A lone tryptophan lies at one end of the site on this target, an alcohol dehydrogenase sequence that may be just one domain of the protein. The binder is an antibody Fv, numbered sequentially along each chain. All structures and binding effects here are predicted by computation, not measured at the bench.

Target: MLGRLCSKVACAREAVTTLTYDYGDQMAVVGPLGAGNDPHAHDLCAIHTGRLSVPKGWVVVRHETLRA

Starting design: VH: EVQLVQSGRGLVRPGGSLRLSCAASGFDFRVASMSWVRQGPGMGLEWVSTIIGLVDLEYYVDSVKGRFTISRDNSKDTLFLHMTSLRAEDTAVYYCAKPLVIKGGPGGFDSWGQGTLVTVSS VL: DIVMTQSPSTLSASVGDRVTITCRASQSISSYLAWYQQKPGKAPKLLMYKASNLHTGVPSRFSGSGSGTEFTLTISSLQTDDFATYYCQKEDPKSPTFGPGTKVEIK

Structure prediction before any mutation:
């Protein structure tokens, strides 16, 4: 049974992380799959989580999970 | 200073294709969300599509899914809307827009391009 | 999806009047709401964000209130520059849908 799907267009993989970010603080936070009720949150599969990069001046905060 | 400069007008027949562009400056384009908003003659504003920064997540209004593709070229700070299978009801002025950046996420669109008229007519 | 509605669709008013425009969401959107002003042939202009915050450069006669499903935009004393169409918008980057608009006309 599939849970929530990856938000990348045409991706059918199950989501395993939730991405949030704040332009004001210039932070991108990637952590375990969230509750799914935040309009500013985006769910990603493991592959698209691994491809995440940030431009100069931003920070990525990654929460390690045992699901890696 | 944020600036959004759009491509010129397009005239196409039904079923045709057109690509709109929006050249951006004055902000960090790579992480910014960007949107297309259209307005038909005498009509209200209709959100069309959004591309979310970092991983380029794409969202579309149902009426354009499968026909329109939002994209961007970060090397040129340029947003695109590739439109195919155009219909008469797609006739509108198309605006690119950038959200206000606030704590807690993007706010309303504080920067707008000048608009591009797209006419779909036989 | 969340449907945005506005009332009234058209409003006739005179300079100096207090004007109130209502926006309703079909489900709670918390305070995630923006207001825009648009004049014919021009791009929309942001007035309010996060329901009640005045955008930079917008005159203080504009104010916004509300949360959840009902929101208002108030112009305390209408000026000639304020005859325009006003739109609300859900501040959701995945689906930033607009209300249908309220046209404010000279009486």
């Amino acid at each position: 049974m599939l849970g929530r799907l990856c938000s990348k267009v045409a991706c059918a993989r199950e989501a395993v992380t939730t991405l949030t970010y704040d332009y004001g603080d210039q932070m991108a936070v990637v952590g375990p799959l969230g509750a799914g009720n935040d309009p500013h949150a985006h769910d990603l599969c493991a592959i698209h989580t691994g491809r995440l990069s940030v431009p100069k001046g931003w920070v990525v905060v990654r929460h390690e999970t045992l699901r890696a | 200073e944020v600036q959004l400069v759009q491509s010129g007008r397009g005239l196409v027949r039904p079923g045709g294709s057109l690509r709109l562009s929006c050249a951006a400056s004055g902000f960090d384009f790579r992480v910014a969300s960007m949107s297309w908003v259209r307005q038909g003659p005498g009509m209200g504003l209709e959100w069309v599509s959004t591309i979310i920064g970092l991983v380029d997540l794409e969202y579309y209004v149902d009426s354009v899914k499968g026909r329109f593709t939002i994209s961007r070229d970060n090397s040129k700070d340029t947003l695109f809307l590739h439109m195919t299978s155009l219909r008469a009801e797609d006739t509108a002025v198309y605006y690119c827009a950038k959200p206000l950046v606030i704590k807690g996420g993007p706010g309303g669109f504080d920067s707008w391009g000048q608009g591009t008229l797209v006419t779909v007519s036989s | 999806d969340i449907v945005m509605t506005q009332s009234p669709s058209t409003l006739s008013a005179s300079v100096g009047d207090r004007v109130t425009i209502t926006c309703r969401a079909s489900q709670s959107i918390s305070s995630y709401l923006a207001w825009y002003q648009q004049k014919p042939g021009k791009a929309p202009k942001l007035l309010m964000y996060k329901a009640s915050n005045l955008h930079t450069g917008v005159p203080s006669r504009f104010s916004g209130s509300g949360s959840g499903t009902e929101f208002t935009l108030t112009i305390s004393s209408l000026q000639t520059d304020d005859f325009a169409t006003y739109y609300c918008q859900k501040e959701d980057p995945k689906s930033p849908t607009f209300g249908p608009g309220t046209k404010v006309e000279i009486k």

Initially, heavy CDR-H1 meets that tryptophan, target Trp58. CDR-H2 lies against target Tyr21, His42 and their surroundings, CDR-H3 against target Tyr23, and the light chain against the target loop bearing Pro39 and His40.

Would a candidate with heavy p.Pro99Leu and light p.Lys94Leu outcompete the starting design? No, it is predicted to lose. Heavy Pro99 has no steady contact, but light Lys94 packs against target Pro39 and His42 and hydrogen-bonds to the Ala41 backbone. Leucine's side chain cannot make that bond, a possible cause, though the candidate has no reliable pose to check.

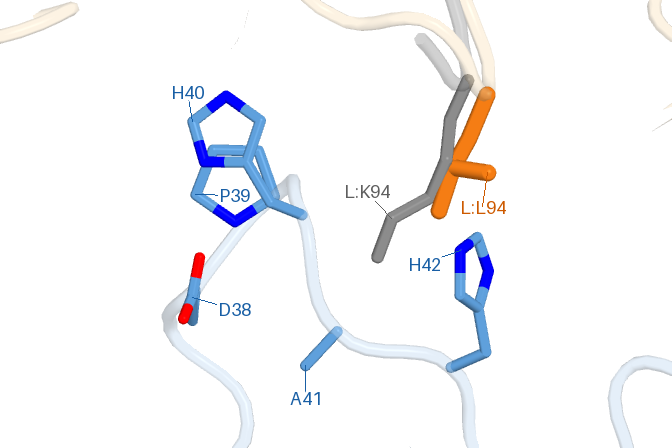
Light p.Lys94Leu near target Pro39, Ala41 and His42, with the old side chain gray, the new orange and target residues blue. Each close-up shows one of several predicted models, with close polar atoms joined by dashes; a bond that most other predictions lack is treated as absent in the text.

Is the interaction likely to be reinforced by heavy p.Asp28Asn and p.Pro106Thr? No, it is likely left as is. Heavy position 28 makes no lasting contact either way, while position 106 trades packing on target Tyr23 for a brush with His40.

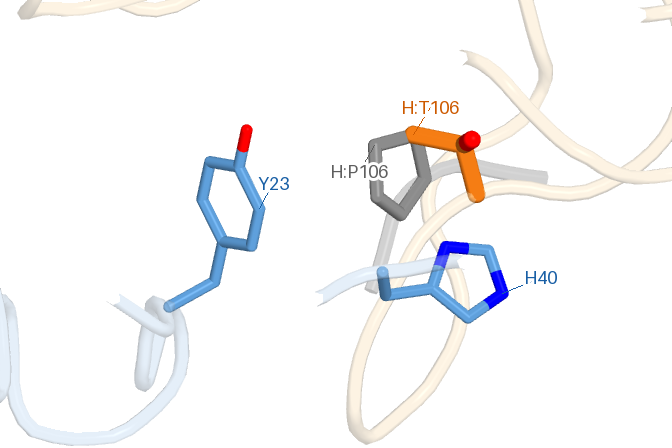
Heavy p.Pro106Thr with target Tyr23 and His40.

If we introduce heavy p.Asp56Asn and p.Pro106Ser, should the binder improve? No, expect no meaningful change. Heavy position 56 grazes target Lys8 before and after. Heavy Ser106 leaves target Tyr23 and hydrogen-bonds to His40, while heavy Val31 picks up Tyr23, so gains and losses may cancel.

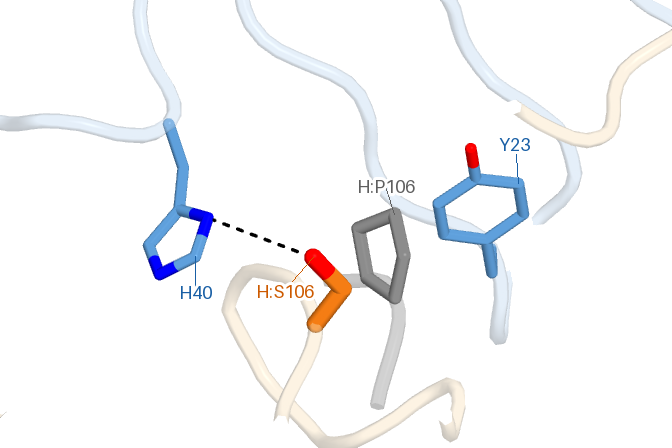
Heavy p.Pro106Ser with target Tyr23 and His40.

How should heavy p.Ser33Arg with p.Tyr59Thr rank? Below the starting design, in the prediction. Heavy Ser33 only skims target Tyr23, and arginine may be too bulky there. Heavy Tyr59 packs against and hydrogen-bonds to target His42, which threonine is probably too short to reach. No dependable pose emerges to separate these explanations.

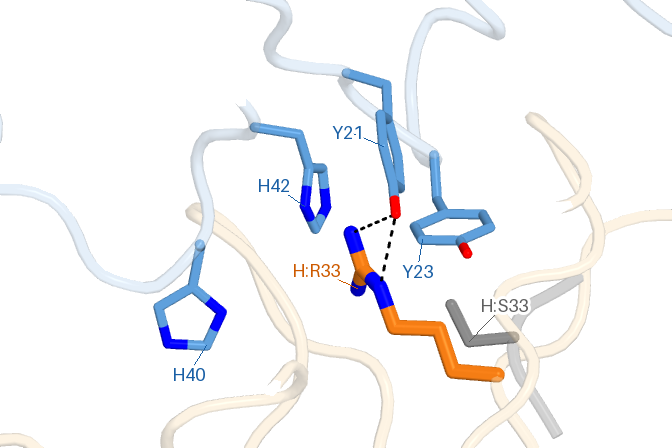
Heavy p.Ser33Arg among target Tyr21, Tyr23, His40 and His42.

Would light p.Tyr32Arg with p.Asp92Ser beat the starting design? No, plausibly it would lose. Both original residues rest on target Pro39, and light Tyr32 also covers His40. Aromatic rings suit proline and histidine, so losing the tyrosine may matter, but the candidate's placement is uncertain.

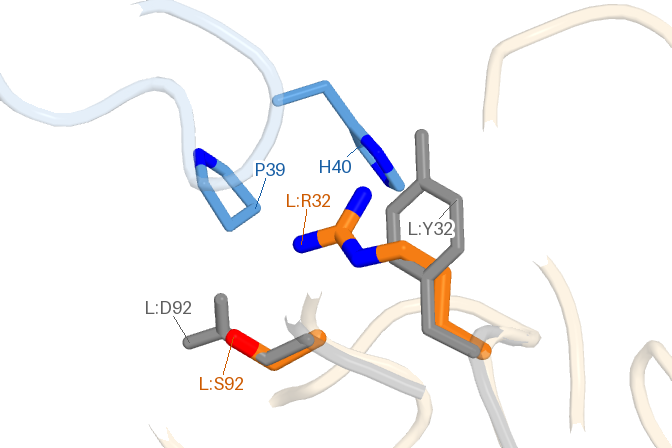
Light p.Tyr32Arg and p.Asp92Ser beside target Pro39 and His40.

Are heavy p.Val31Ala and light p.Tyr32Lys likely to strengthen the interaction? No, they likely undermine it. Alanine offers less surface than heavy Val31 lays on target Trp58, and lysine removes the ring covering target Pro39 and His40. With no trustworthy pose, either could be responsible.

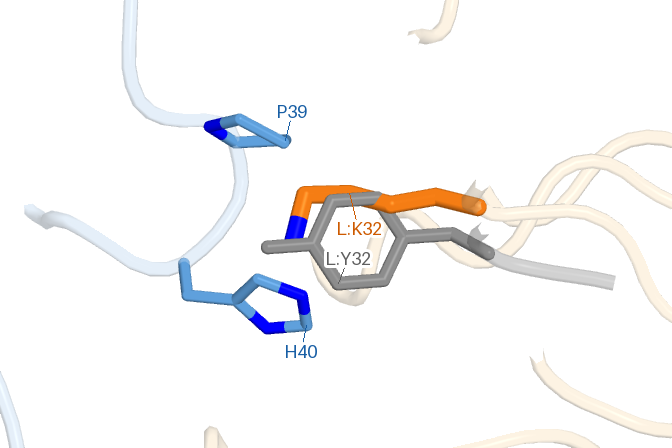
Light p.Tyr32Lys beside target Pro39 and His40.

Should we expect improvement from heavy p.Ser33Thr and p.Lys103Gly? Yes, a large one is predicted, and this becomes the working design. Heavy position 33 still only skims target Tyr23. Heavy Lys103 had no steady contact, whereas Gly103 forms a backbone-to-backbone hydrogen bond with Tyr23. Glycine's flexibility may let CDR-H3 settle closer, though neither swap is tested alone. Heavy Val31 takes over Tyr23 packing from heavy Pro106, and heavy Asp56 gains a backbone hydrogen bond to target Lys8.

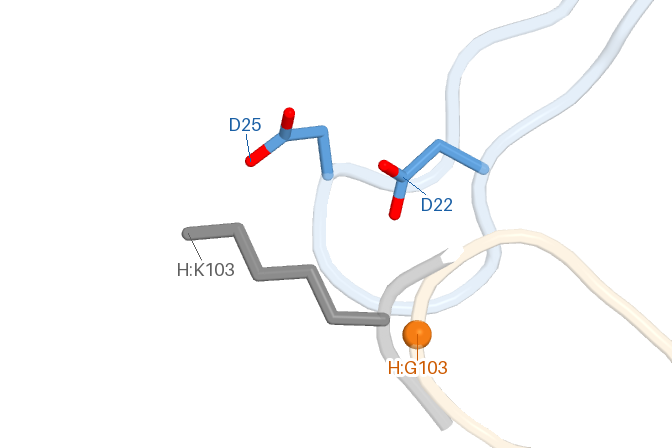
Heavy p.Lys103Gly near target Asp22 and Asp25.

Where should heavy p.Leu57Thr rank against the working design? Far below it, by prediction. This CDR-H2 leucine packs against target Ser7, Lys8 and His42, and the candidate cannot be placed with confidence. Shorter, more polar threonine presumably fails to fill that space.

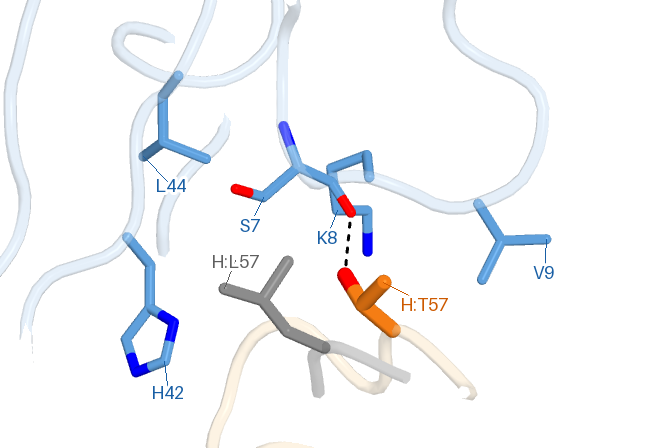
Heavy p.Leu57Thr among target Ser7, Lys8 and His42.

Would heavy p.Gly104Ala with p.Pro106Thr outcompete the working design? No, it is predicted to lose heavily. Heavy position 104 grazes target Tyr21 and Asp22 either way. Heavy Thr106 keeps the backbone hydrogen bond that proline now makes to target His40, but drops its packing on Tyr21, and heavy Asp56 loses its bond to target Lys8. These modest shifts hardly explain so large a fall.

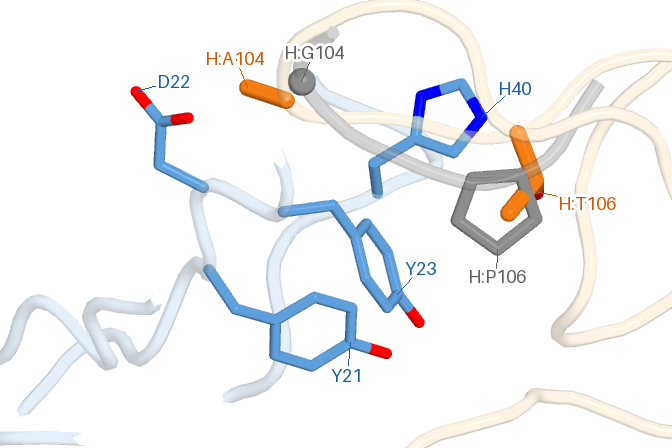
Heavy p.Gly104Ala and p.Pro106Thr with target Tyr21, Asp22 and His40.

Is binding likely to be reinforced by heavy p.Tyr59Arg and p.Gly104Leu? No, it is likely to be badly undermined. Heavy Tyr59 gives both packing and hydrogen bonds to target Ser7 and His42, which flexible arginine may not reproduce. Leucine adds bulk where glycine lies close to target Tyr21 and Asp22. No credible pose confirms either reading.

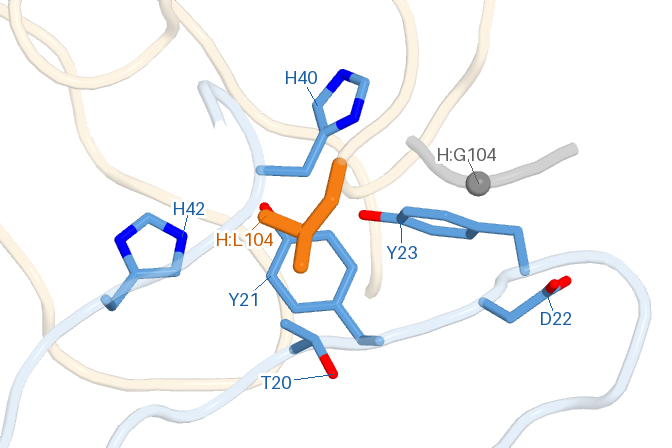
Heavy p.Gly104Leu, laid onto the earlier design's pose, near target Tyr21 and Asp22.

If we introduce heavy p.Pro106Thr alone, should the binder improve? Yes, improvement is expected, and the swap joins the working design. The backbone bond to target His40 survives, and although packing on Tyr21 goes, light Pro93 and Lys94 gain packing on target His40 and Pro39 respectively. Threonine may let the neighboring loops seat better. This also points to heavy p.Gly104Ala as the cause of that pair's fall, and the earlier neutral result with threonine suggests its benefit depends on context.

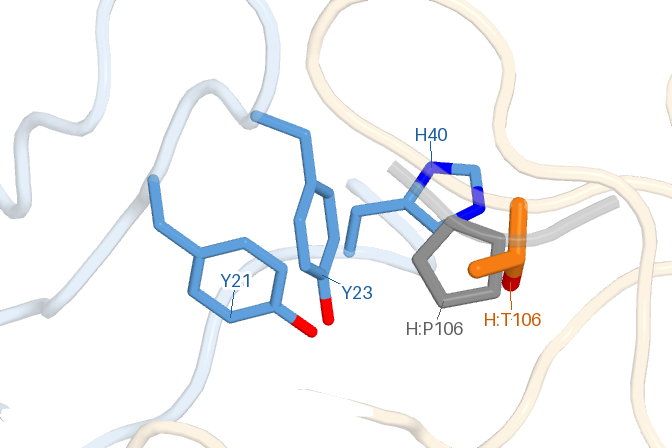
Heavy p.Pro106Thr with target Tyr21 and His40.

How should heavy p.Arg30Asp with p.Leu54Glu be ranked? Far below the working design, the model predicts. Heavy Arg30 donates a hydrogen bond to the backbone of target Lys56, which aspartate's side chain cannot do. Heavy Leu54 nestles among target Tyr21, Pro55 and Trp58, where burying a charge is probably costly. The candidate finds no reliable pose.

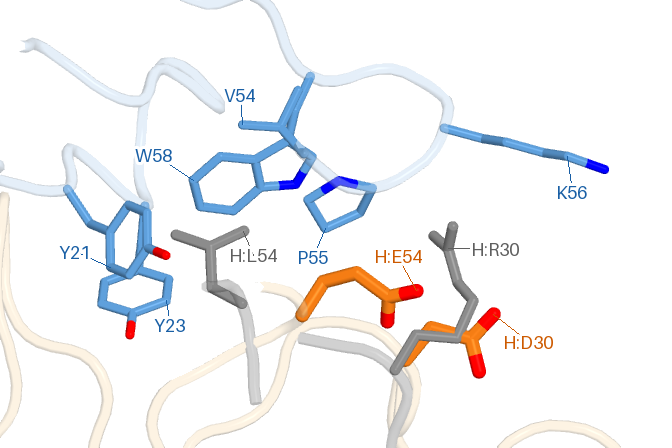
Heavy p.Arg30Asp and p.Leu54Glu near target Tyr21, Pro55, Lys56 and Trp58.

Would heavy p.Thr33Arg with light p.Tyr32Arg outdo the working design? No, plausibly it would lose by a wide margin. Heavy Arg33 goes beyond threonine's light touch, packing against and hydrogen-bonding to target Tyr23. However, light Arg32 keeps only target Pro39, losing His40, and CDR-H2 sheds contacts with target Ser7, Lys8 and His42. The new bond may come at the expense of the wider fit.

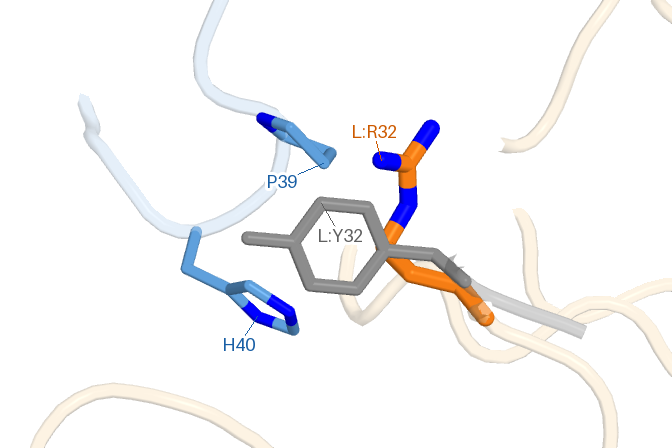
Light p.Tyr32Arg beside target Pro39 and His40.

Are heavy p.Val101Gln and p.Gly107Leu likely to reinforce the interaction? Yes, it is likely reinforced, and both are carried forward. Glutamine packs on target Tyr23 as valine did, and heavy position 107 makes no steady contact either way. Light Glu91 gains a backbone hydrogen bond to target His40, while light Lys94 loses packing on Pro39. The benefit may be indirect, through loop shape, and cannot be assigned to either swap.

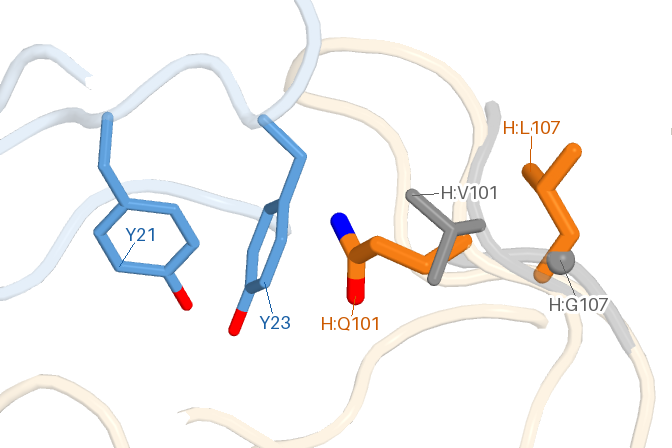
Heavy p.Val101Gln and p.Gly107Leu with target Tyr21 and Tyr23.

Should we expect heavy p.Leu54Ser and p.Gly104Ala to improve the binder? No, expect a steep decline. Heavy Ser54 hydrogen-bonds to target Tyr21 and retains Pro55, but gives up leucine's packing on Tyr21 and Trp58. Heavy Ala104 no longer grazes target Asp22 or Tyr23, and heavy Val31 also lets go of Tyr23. Lost hydrophobic cover and a disturbed CDR-H3 could both contribute.

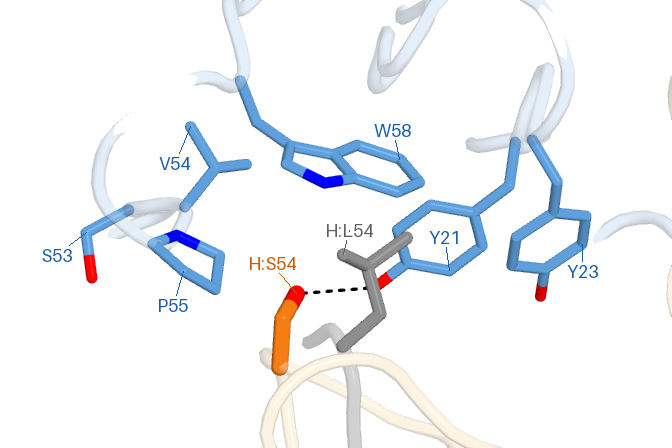
Heavy p.Leu54Ser among target Tyr21, Pro55 and Trp58.

The best design overall carries heavy p.Ser33Thr, p.Val101Gln, p.Lys103Gly, p.Pro106Thr and p.Gly107Leu. It is predicted to bind far better than the start, with a confidently modelled interface.

Final design: VH: EVQLVQSGRGLVRPGGSLRLSCAASGFDFRVATMSWVRQGPGMGLEWVSTIIGLVDLEYYVDSVKGRFTISRDNSKDTLFLHMTSLRAEDTAVYYCAKPLQIGGGTLGFDSWGQGTLVTVSS VL: DIVMTQSPSTLSASVGDRVTITCRASQSISSYLAWYQQKPGKAPKLLMYKASNLHTGVPSRFSGSGSGTEFTLTISSLQTDDFATYYCQKEDPKSPTFGPGTKVEIK

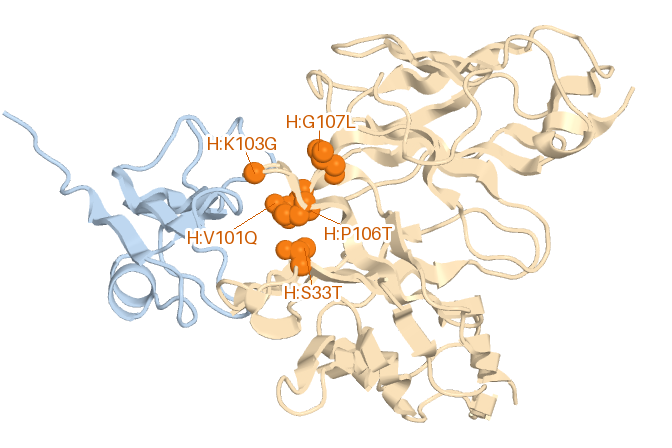
The final complex, with the target pale blue, the binder pale orange and side chains that differ from the start as orange spheres.

For this target, the predictions favor hydrophobic side chains at heavy Val31 and Leu54 against target Pro55 and Trp58, and at heavy Leu57 against target Ser7, Lys8 and His42. They favor aromatic rings at heavy Tyr59 and light Tyr32, and hydrogen-bond donors at heavy Arg30 and light Lys94 facing the target's backbone. Apart from Leu57, these preferences rest on paired swaps and are tentative.

In heavy CDR-H3, they favor glycines at 103 and 104, with Gln101 on target Tyr23 and Thr106 by target His40. They argue against enlarging heavy Gly104, placing arginine at heavy position 33, or trading snug hydrophobic and aromatic packing for polar or charged side chains, even when a new hydrogen bond comes with them.